The target was a bacterial DUF4326 domain-containing protein. Its binding site consisted mostly of loops, with some helix and strand, and offered aromatic side chains interspersed with positively charged ones. The binder was a helical minibinder of 87 residues. All structures were predicted, and every outcome was computed from their interfaces rather than measured.

Target sequence: MTTEVINIKDAPAGWRENPAYVYIGRSGRGMSSLFGNPVRFGYKCPTCKQLHPYNDEGRWEMCYRLYLEKRLFADRQFKELVKRLRGKTLVCFCKPNPCHGDILAEYAEKLP

Starting binder sequence: QLDLEGLTKEETARYLELAAEIFEKNPGPYSEKAAERLRNIAETFRNWEPKAEDEEMVLLRGDDKLDDMEGLLRAKGLLDEFKKAIN

Modelled complex:
């Protein structure tokens, strides 16, 4: 069983109606998403409260990981939603760039 | 703030490429990697063949990536140079 991350350009037709696929990007324009990355380059980080320069040697990844762990601990409903990602294909726009989806998939696989 | 919303995927890719060019012209810490990231995103938009069902995703992701581009330009003090280039 593996939870995978793909770029939306590689998603099959009808993927939004297929429960094996989950959009993990940010919400907007009438689209809602539960799994968007709140850590953005050039904006104040919700975890460390500092700006992240691009490619900051994994610091944004650390900040996203801490955000995710804190939310999983504090929000049981969100924790169950993340567990339901196990074995699914997560759809993002990031690949081949480093992606918060890889961290999200890691936690979906390892949550008890 | 650039107010770049609702662009086509081709327009979005072009703005991302322009920002990448600006980073390439302004070498410094992380400039080459910022340009690489922006060009990868632009390539996704140029090579993406969305279905009708994905139409709002094109707009949503375009807006989000243009906001990310703005943040990168601002963090490096290049936003004014970008604004001049698009006017």

The first trial combined A34G, N40R and M57R. On the binder's second helix, Ala34 touched target Tyr54 and Asn40 hydrogen-bonded to target Asn97; on its third, Met57 lay against target Ile8, Trp15, Arg16 and Met31. As modeled, the edits appeared to impair binding, and no reliable pose emerged. Placing a charge in the largely nonpolar surroundings of Met57 was one plausible cause.

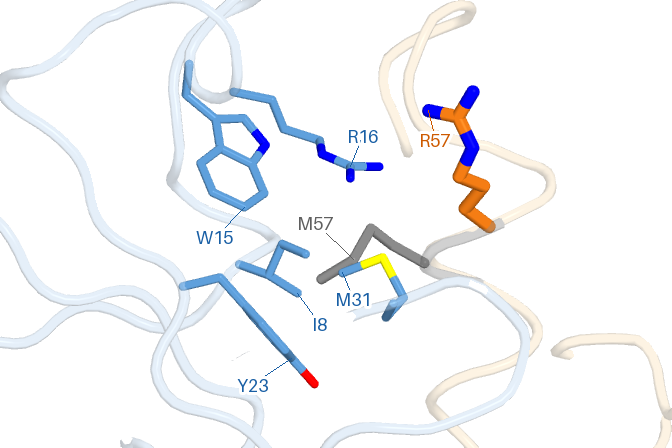
M57R beside target Ile8, Trp15 and Met31, with the old side chain gray, the new one orange and target residues blue. Throughout, dashed lines are the polar contacts of just the one model drawn; the text goes by what most predictions agree on, which may be fewer bonds.

The second trial made T44I and L59T. Binder Thr44 hydrogen-bonded to target Asn7 and touched Phe93, while binder Leu59 had no steady partner. The variant was predicted to grip about as tightly as the starting design, which remained the current lead. Isoleucine, lacking a hydroxyl, kept only the Phe93 contact, suggesting that the hydrogen bond was dispensable.

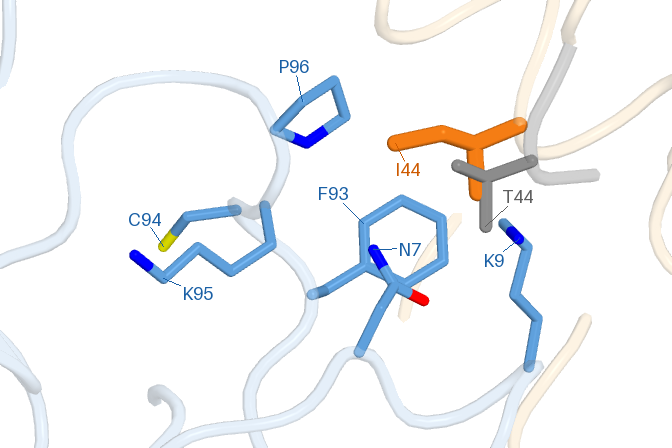
T44I near target Asn7, Lys9 and Phe93.

Next came Y30K, M57A and K65A. Besides Met57, these replaced binder Tyr30, which rested on target Pro53 and Asn55, and binder Lys65, which lay along target Phe93. Binding was expected to weaken, and the variant could not be placed confidently. Lost nonpolar packing may have been responsible.

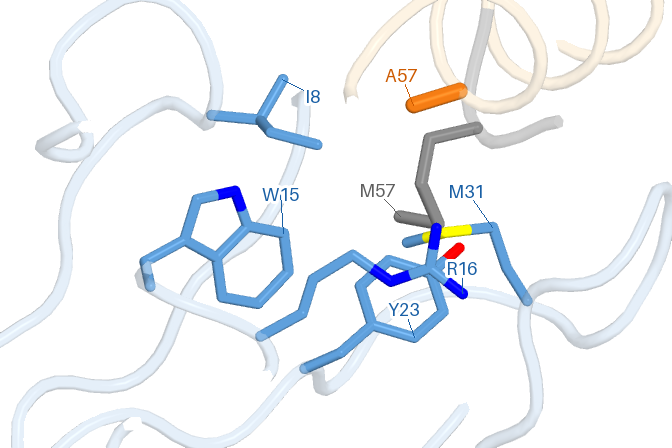
M57A among target Ile8, Trp15, Arg16 and Met31.

The fourth trial paired N47T with L60E. Binder Asn47 made no steady contact, and binder Leu60 touched target Gly28 and Met31. The prediction was enhanced binding, and this variant became the current lead. Thr47 only grazed target Lys9, but Glu60 hydrogen-bonded to the target backbone at Arg29 and Gly30, and binder Asp54 gained a salt bridge to target Arg16. A carboxylate suits a loop's exposed backbone amides, which may have helped, although neither edit was tested alone.

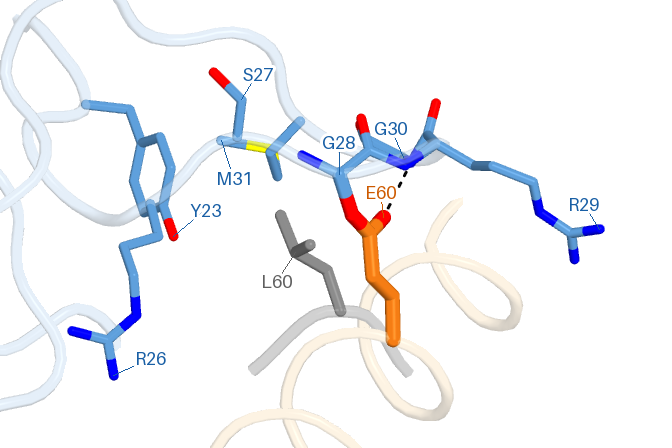
L60E beside target Gly28, Arg29, Gly30 and Met31.

R37N and N40Y followed. Binder Arg37 touched target Phe41, binder Asn40 touched target Pro96, and both hydrogen-bonded with target Asn97. In the model, the pair appeared to impair binding and was dropped. Asn37 had no steady partner, and Tyr40 met Asn97 without a hydrogen bond. Asparagine was perhaps too short to replace the arginine's packing.

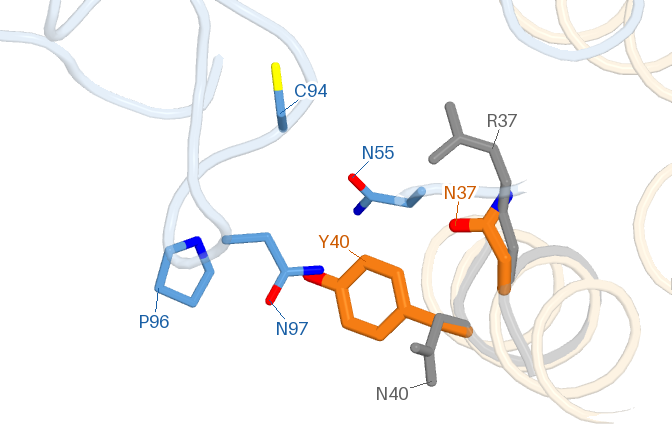
R37N and N40Y near target Pro96 and Asn97, with the old binder overlaid on the new pose.

The sixth trial made A34N, N40W and G71L. Binder Ala34 and Asn40 met target Tyr54 and Asn97, respectively, while binder Gly71 skimmed target Phe41, Gly42 and Tyr43. The predicted grip was far looser than the current lead's, with no dependable pose. All three edits added bulk, so crowding was a possible explanation.

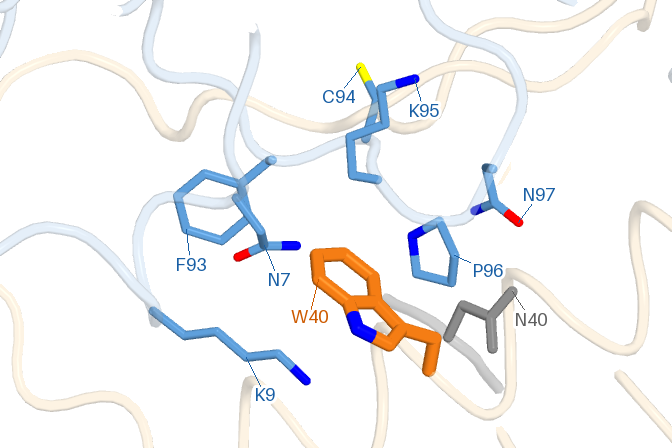
N40W overlaid on the earlier pose, near target Phe93, Pro96 and Asn97.

K65A and L72N then altered the binder's third helix, where Lys65 touched target Phe93 near the like-charged Arg26, and Leu72 lay against target Phe41 and Tyr54. Binding was expected to persist essentially unchanged, and the current lead stood. Ala65 lost the Phe93 contact, while Asn72 hydrogen-bonded to the backbones of Phe41 and Tyr54. New bonds and reduced repulsion may have offset the lost packing.

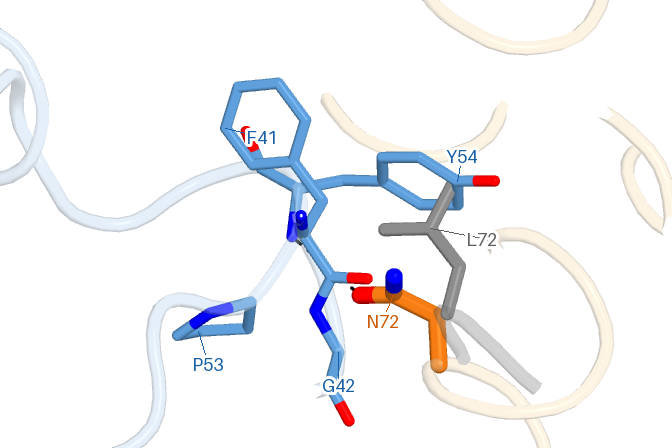
L72N beside target Phe41 and Tyr54.

The eighth trial combined R37H, T44F and G71Y. Binder Arg37 engaged target Phe41 and Asn97, Thr44 met target Asn7 and Phe93, and Gly71 skimmed the target's Phe41 loop. The prediction was reduced binding. All three rings found partners, but binder Trp48 lost its packing against target Ile8 and Phe93, both touched by the new Phe44. The phenylalanine may have displaced a more useful neighbor.

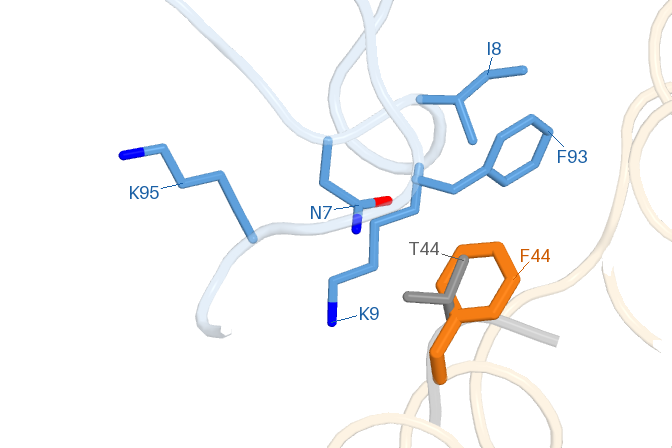
T44F among target Asn7, Ile8, Lys9 and Phe93.

The ninth trial made R37N, L72G and A75P. Binder Arg37 and Leu72 both touched target Phe41, and binder Ala75 grazed target Gly42. The modeled edits appeared to impair binding severely, leaving no credible pose. Glycine and proline both tend to destabilize helices, so damage to the third helix may have compounded the loss of side-chain packing.

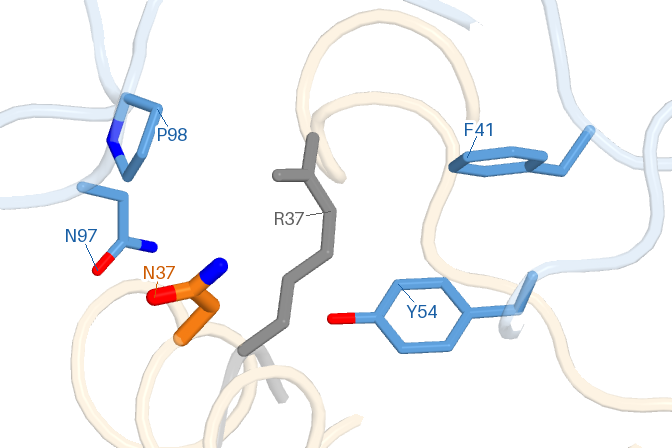
R37N near target Phe41, Tyr54 and Asn97.

N40D, R61E and D68E came next. Binder Asn40 hydrogen-bonded to target Asn97, Arg61 bonded to target Tyr23 and the Arg26 backbone, and Asp68 formed salt bridges with target Arg26 and Arg40. The computed grip roughly matched that of the current lead, which was retained. Asp40 kept its bond, and Glu61 bonded to target Tyr23 and Ser27. Glu68 lost both bridges, but binder Asp67 took up target Arg40, so the polar exchanges possibly balanced out.

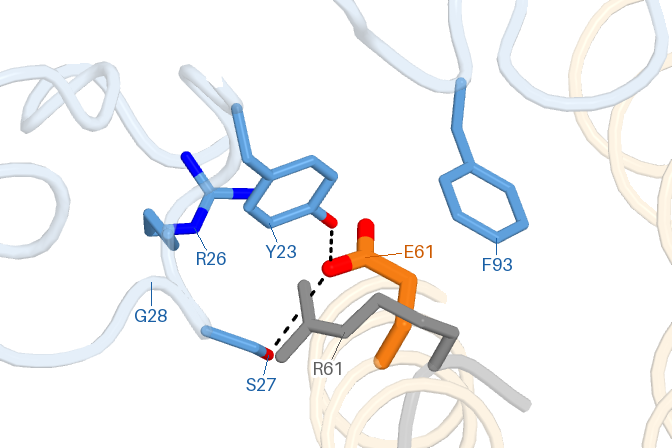
R61E beside target Tyr23, Ser27 and Phe93.

The eleventh trial paired E60L with K65Q. Binder Glu60 bonded to the target backbone at Arg29 and Gly30, and binder Lys65 sat on target Phe93 near Arg26. Binding was expected to stay about the same, and neither edit was carried forward. Leu60 packed against target Tyr23, Gly28, Arg29 and Met31, while Gln65 kept Phe93 without the repulsive charge. Together these apparently compensated for the lost hydrogen bonds.

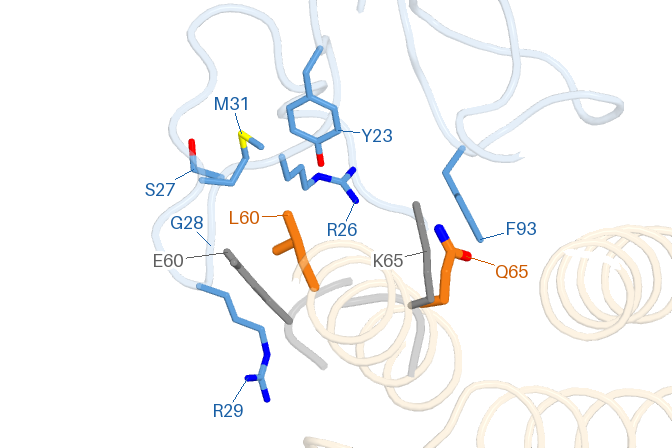
E60L and K65Q near target Arg26, Arg29, Met31 and Phe93.

The twelfth trial made N40A, G71L and L72R. Binder Asn40 met target Pro96 and Asn97, Gly71 lay by the target's Phe41 loop, and Leu72 touched target Phe41 and Tyr54. The prediction was greatly reduced binding, without a trustworthy pose. Bulk and charge may have been poorly tolerated beside that loop, although removing the Asn40 amide could also have mattered.

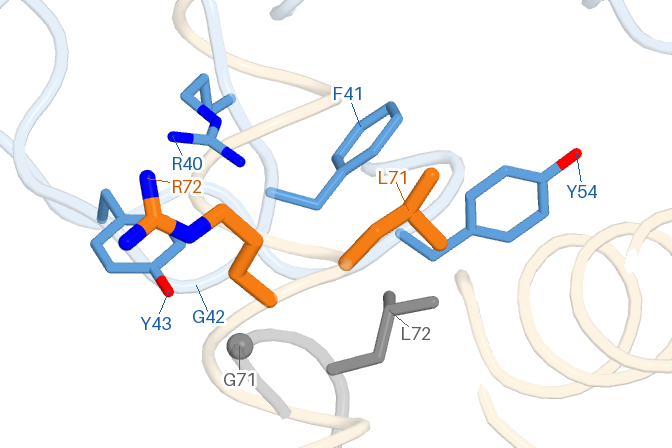
L72R and G71L overlaid on the earlier pose, near target Phe41, Gly42 and Tyr54.

E60I, R61T and K65Q were then combined. Binder Glu60 and Arg61 hydrogen-bonded to the target loop spanning Arg26 to Gly30, and Arg61 and Lys65 both touched target Phe93. As modeled, the edits appeared to enhance binding greatly, and the variant became the current lead. Ile60 lay against target Gly28, Arg29 and Met31, Thr61 and Gln65 retained Phe93, and binder Thr47 bonded to target Lys9. Shedding positive charge near the target's arginines while preserving packing probably helped, though no single edit could be credited.

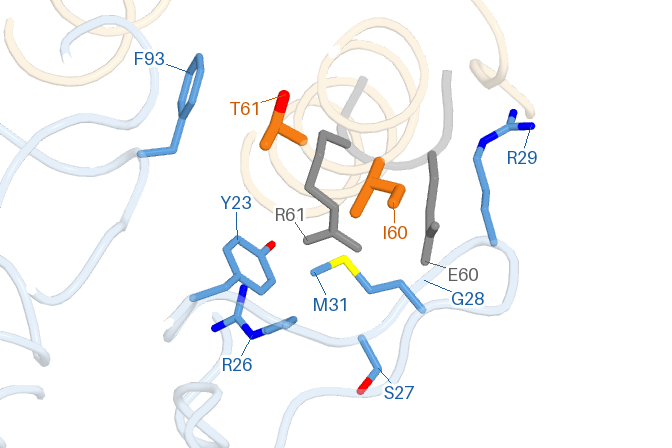
E60I and R61T beside target Gly28, Arg29, Met31 and Phe93.

The fourteenth trial made N40S, E56Q and M57V. Binder Asn40 bonded to target Asn97, Glu56 formed a salt bridge with target Arg16, and Met57 nestled among target Ile8, Arg16, Tyr23 and Met31. The variant was predicted to grip far more loosely than the current lead. Ser40 scarcely reached Asn97, Gln56 turned to the backbone of target Arg29, and Val57 kept only Ile8 and Met31. Shorter side chains and the lost charge pair plausibly shared the blame.

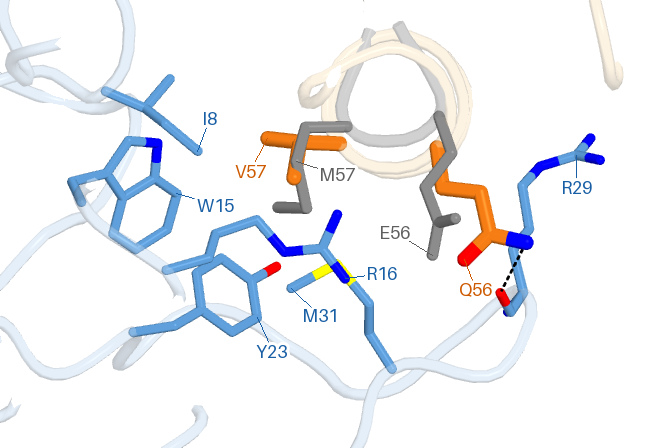
M57V and E56Q near target Ile8, Arg16, Arg29 and Met31.

A34D, R37Q and D68Q followed. Binder Ala34 grazed target Tyr54, Arg37 touched target Phe41, Tyr54 and Asn97, and Asp68 paired with target Arg26. Binding was expected to strengthen, and all three edits entered the current lead. Asp34 and Gln68 hydrogen-bonded to the backbones of Tyr54 and Phe41, respectively, while Gln37 still reached Tyr54 and Asn97. Binder Leu38 and Ile41 also settled against Tyr54, so a closer fit around that ring may have outweighed the lost salt bridge.

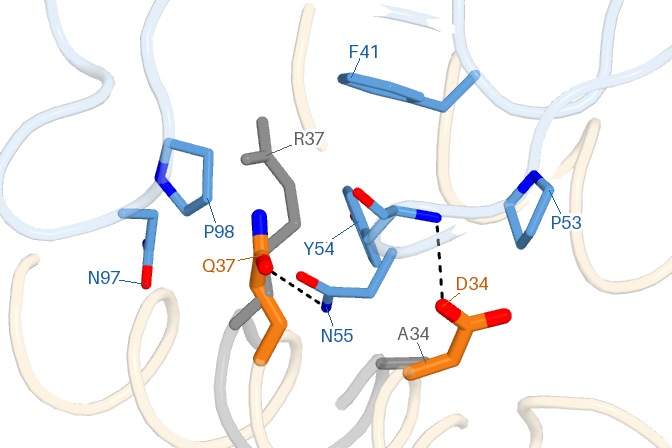
R37Q and A34D beside target Pro53, Tyr54 and Asn97.

The sixteenth trial combined D34S, E53H and D54M. Binder Asp34 and Glu53 hydrogen-bonded to the target backbone at Tyr54 and Gly14, respectively, and binder Asp54 bonded to target Trp15. The prediction was sharply reduced binding. Ser34 and His53 made only glancing contacts, while Met54 rested on target Ile8 and Trp15. That packing apparently could not replace the hydrogen bonds.

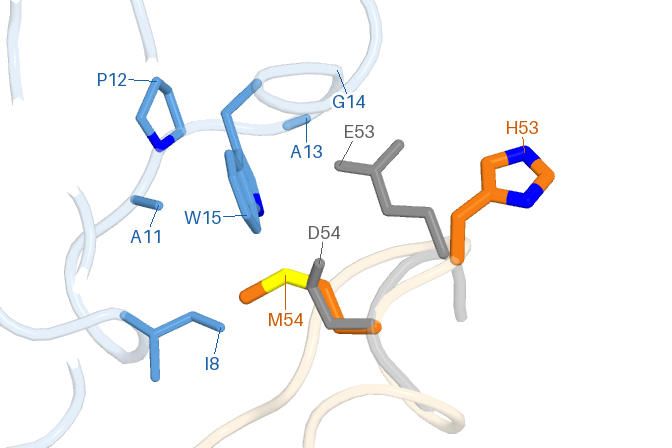
E53H and D54M near target Ile8, Gly14 and Trp15.

The best design was therefore that of the fifteenth trial, predicted to bind far better than the start. Relative to the starting sequence, it carried A34D, R37Q, N47T, L60I, R61T, K65Q and D68Q.

Final binder sequence: QLDLEGLTKEETARYLELAAEIFEKNPGPYSEKDAEQLRNIAETFRTWEPKAEDEEMVLITGDDQLDQMEGLLRAKGLLDEFKKAIN

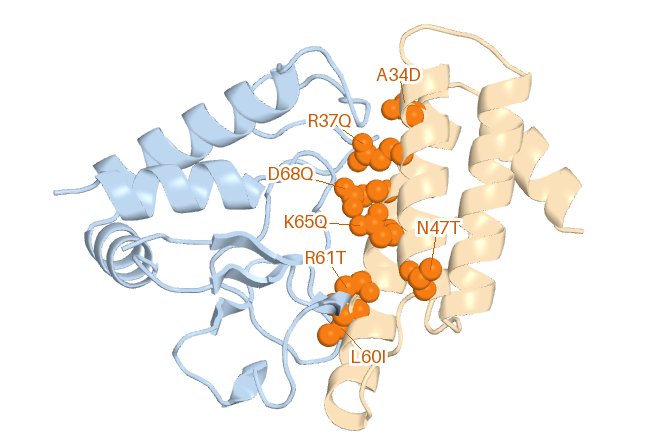
The final complex, with the target pale blue, the binder pale orange and side chains that differ from the start as orange spheres.

Overall, the predictions favored a binder that covered the target's nonpolar patches with well-fitted side chains. Binder Leu38, Ile41 and Leu72 packed against target Tyr54; binder Thr44, Phe45 and Trp48 covered target Phe93; and a long, flexible Met57 reached target Ile8, Tyr23 and Met31. Binder position 60 accepted either glutamate or an aliphatic residue, faring best as isoleucine alongside neutral Thr61 and Gln65. Around this packing, the favored design had hydrogen-bonding side chains at binder positions 34, 53, 54 and 68, and aspartates at 63, 64 and 67 facing target Arg29, Arg26 and Arg40.

The predictions disfavored combinations that shortened or charged binder Met57, put asparagine at 37, added bulk at 40, 44 or 71, or introduced glycine and proline into the third helix. Because edits always came in groups, these preferences applied more securely to the combinations than to any single residue.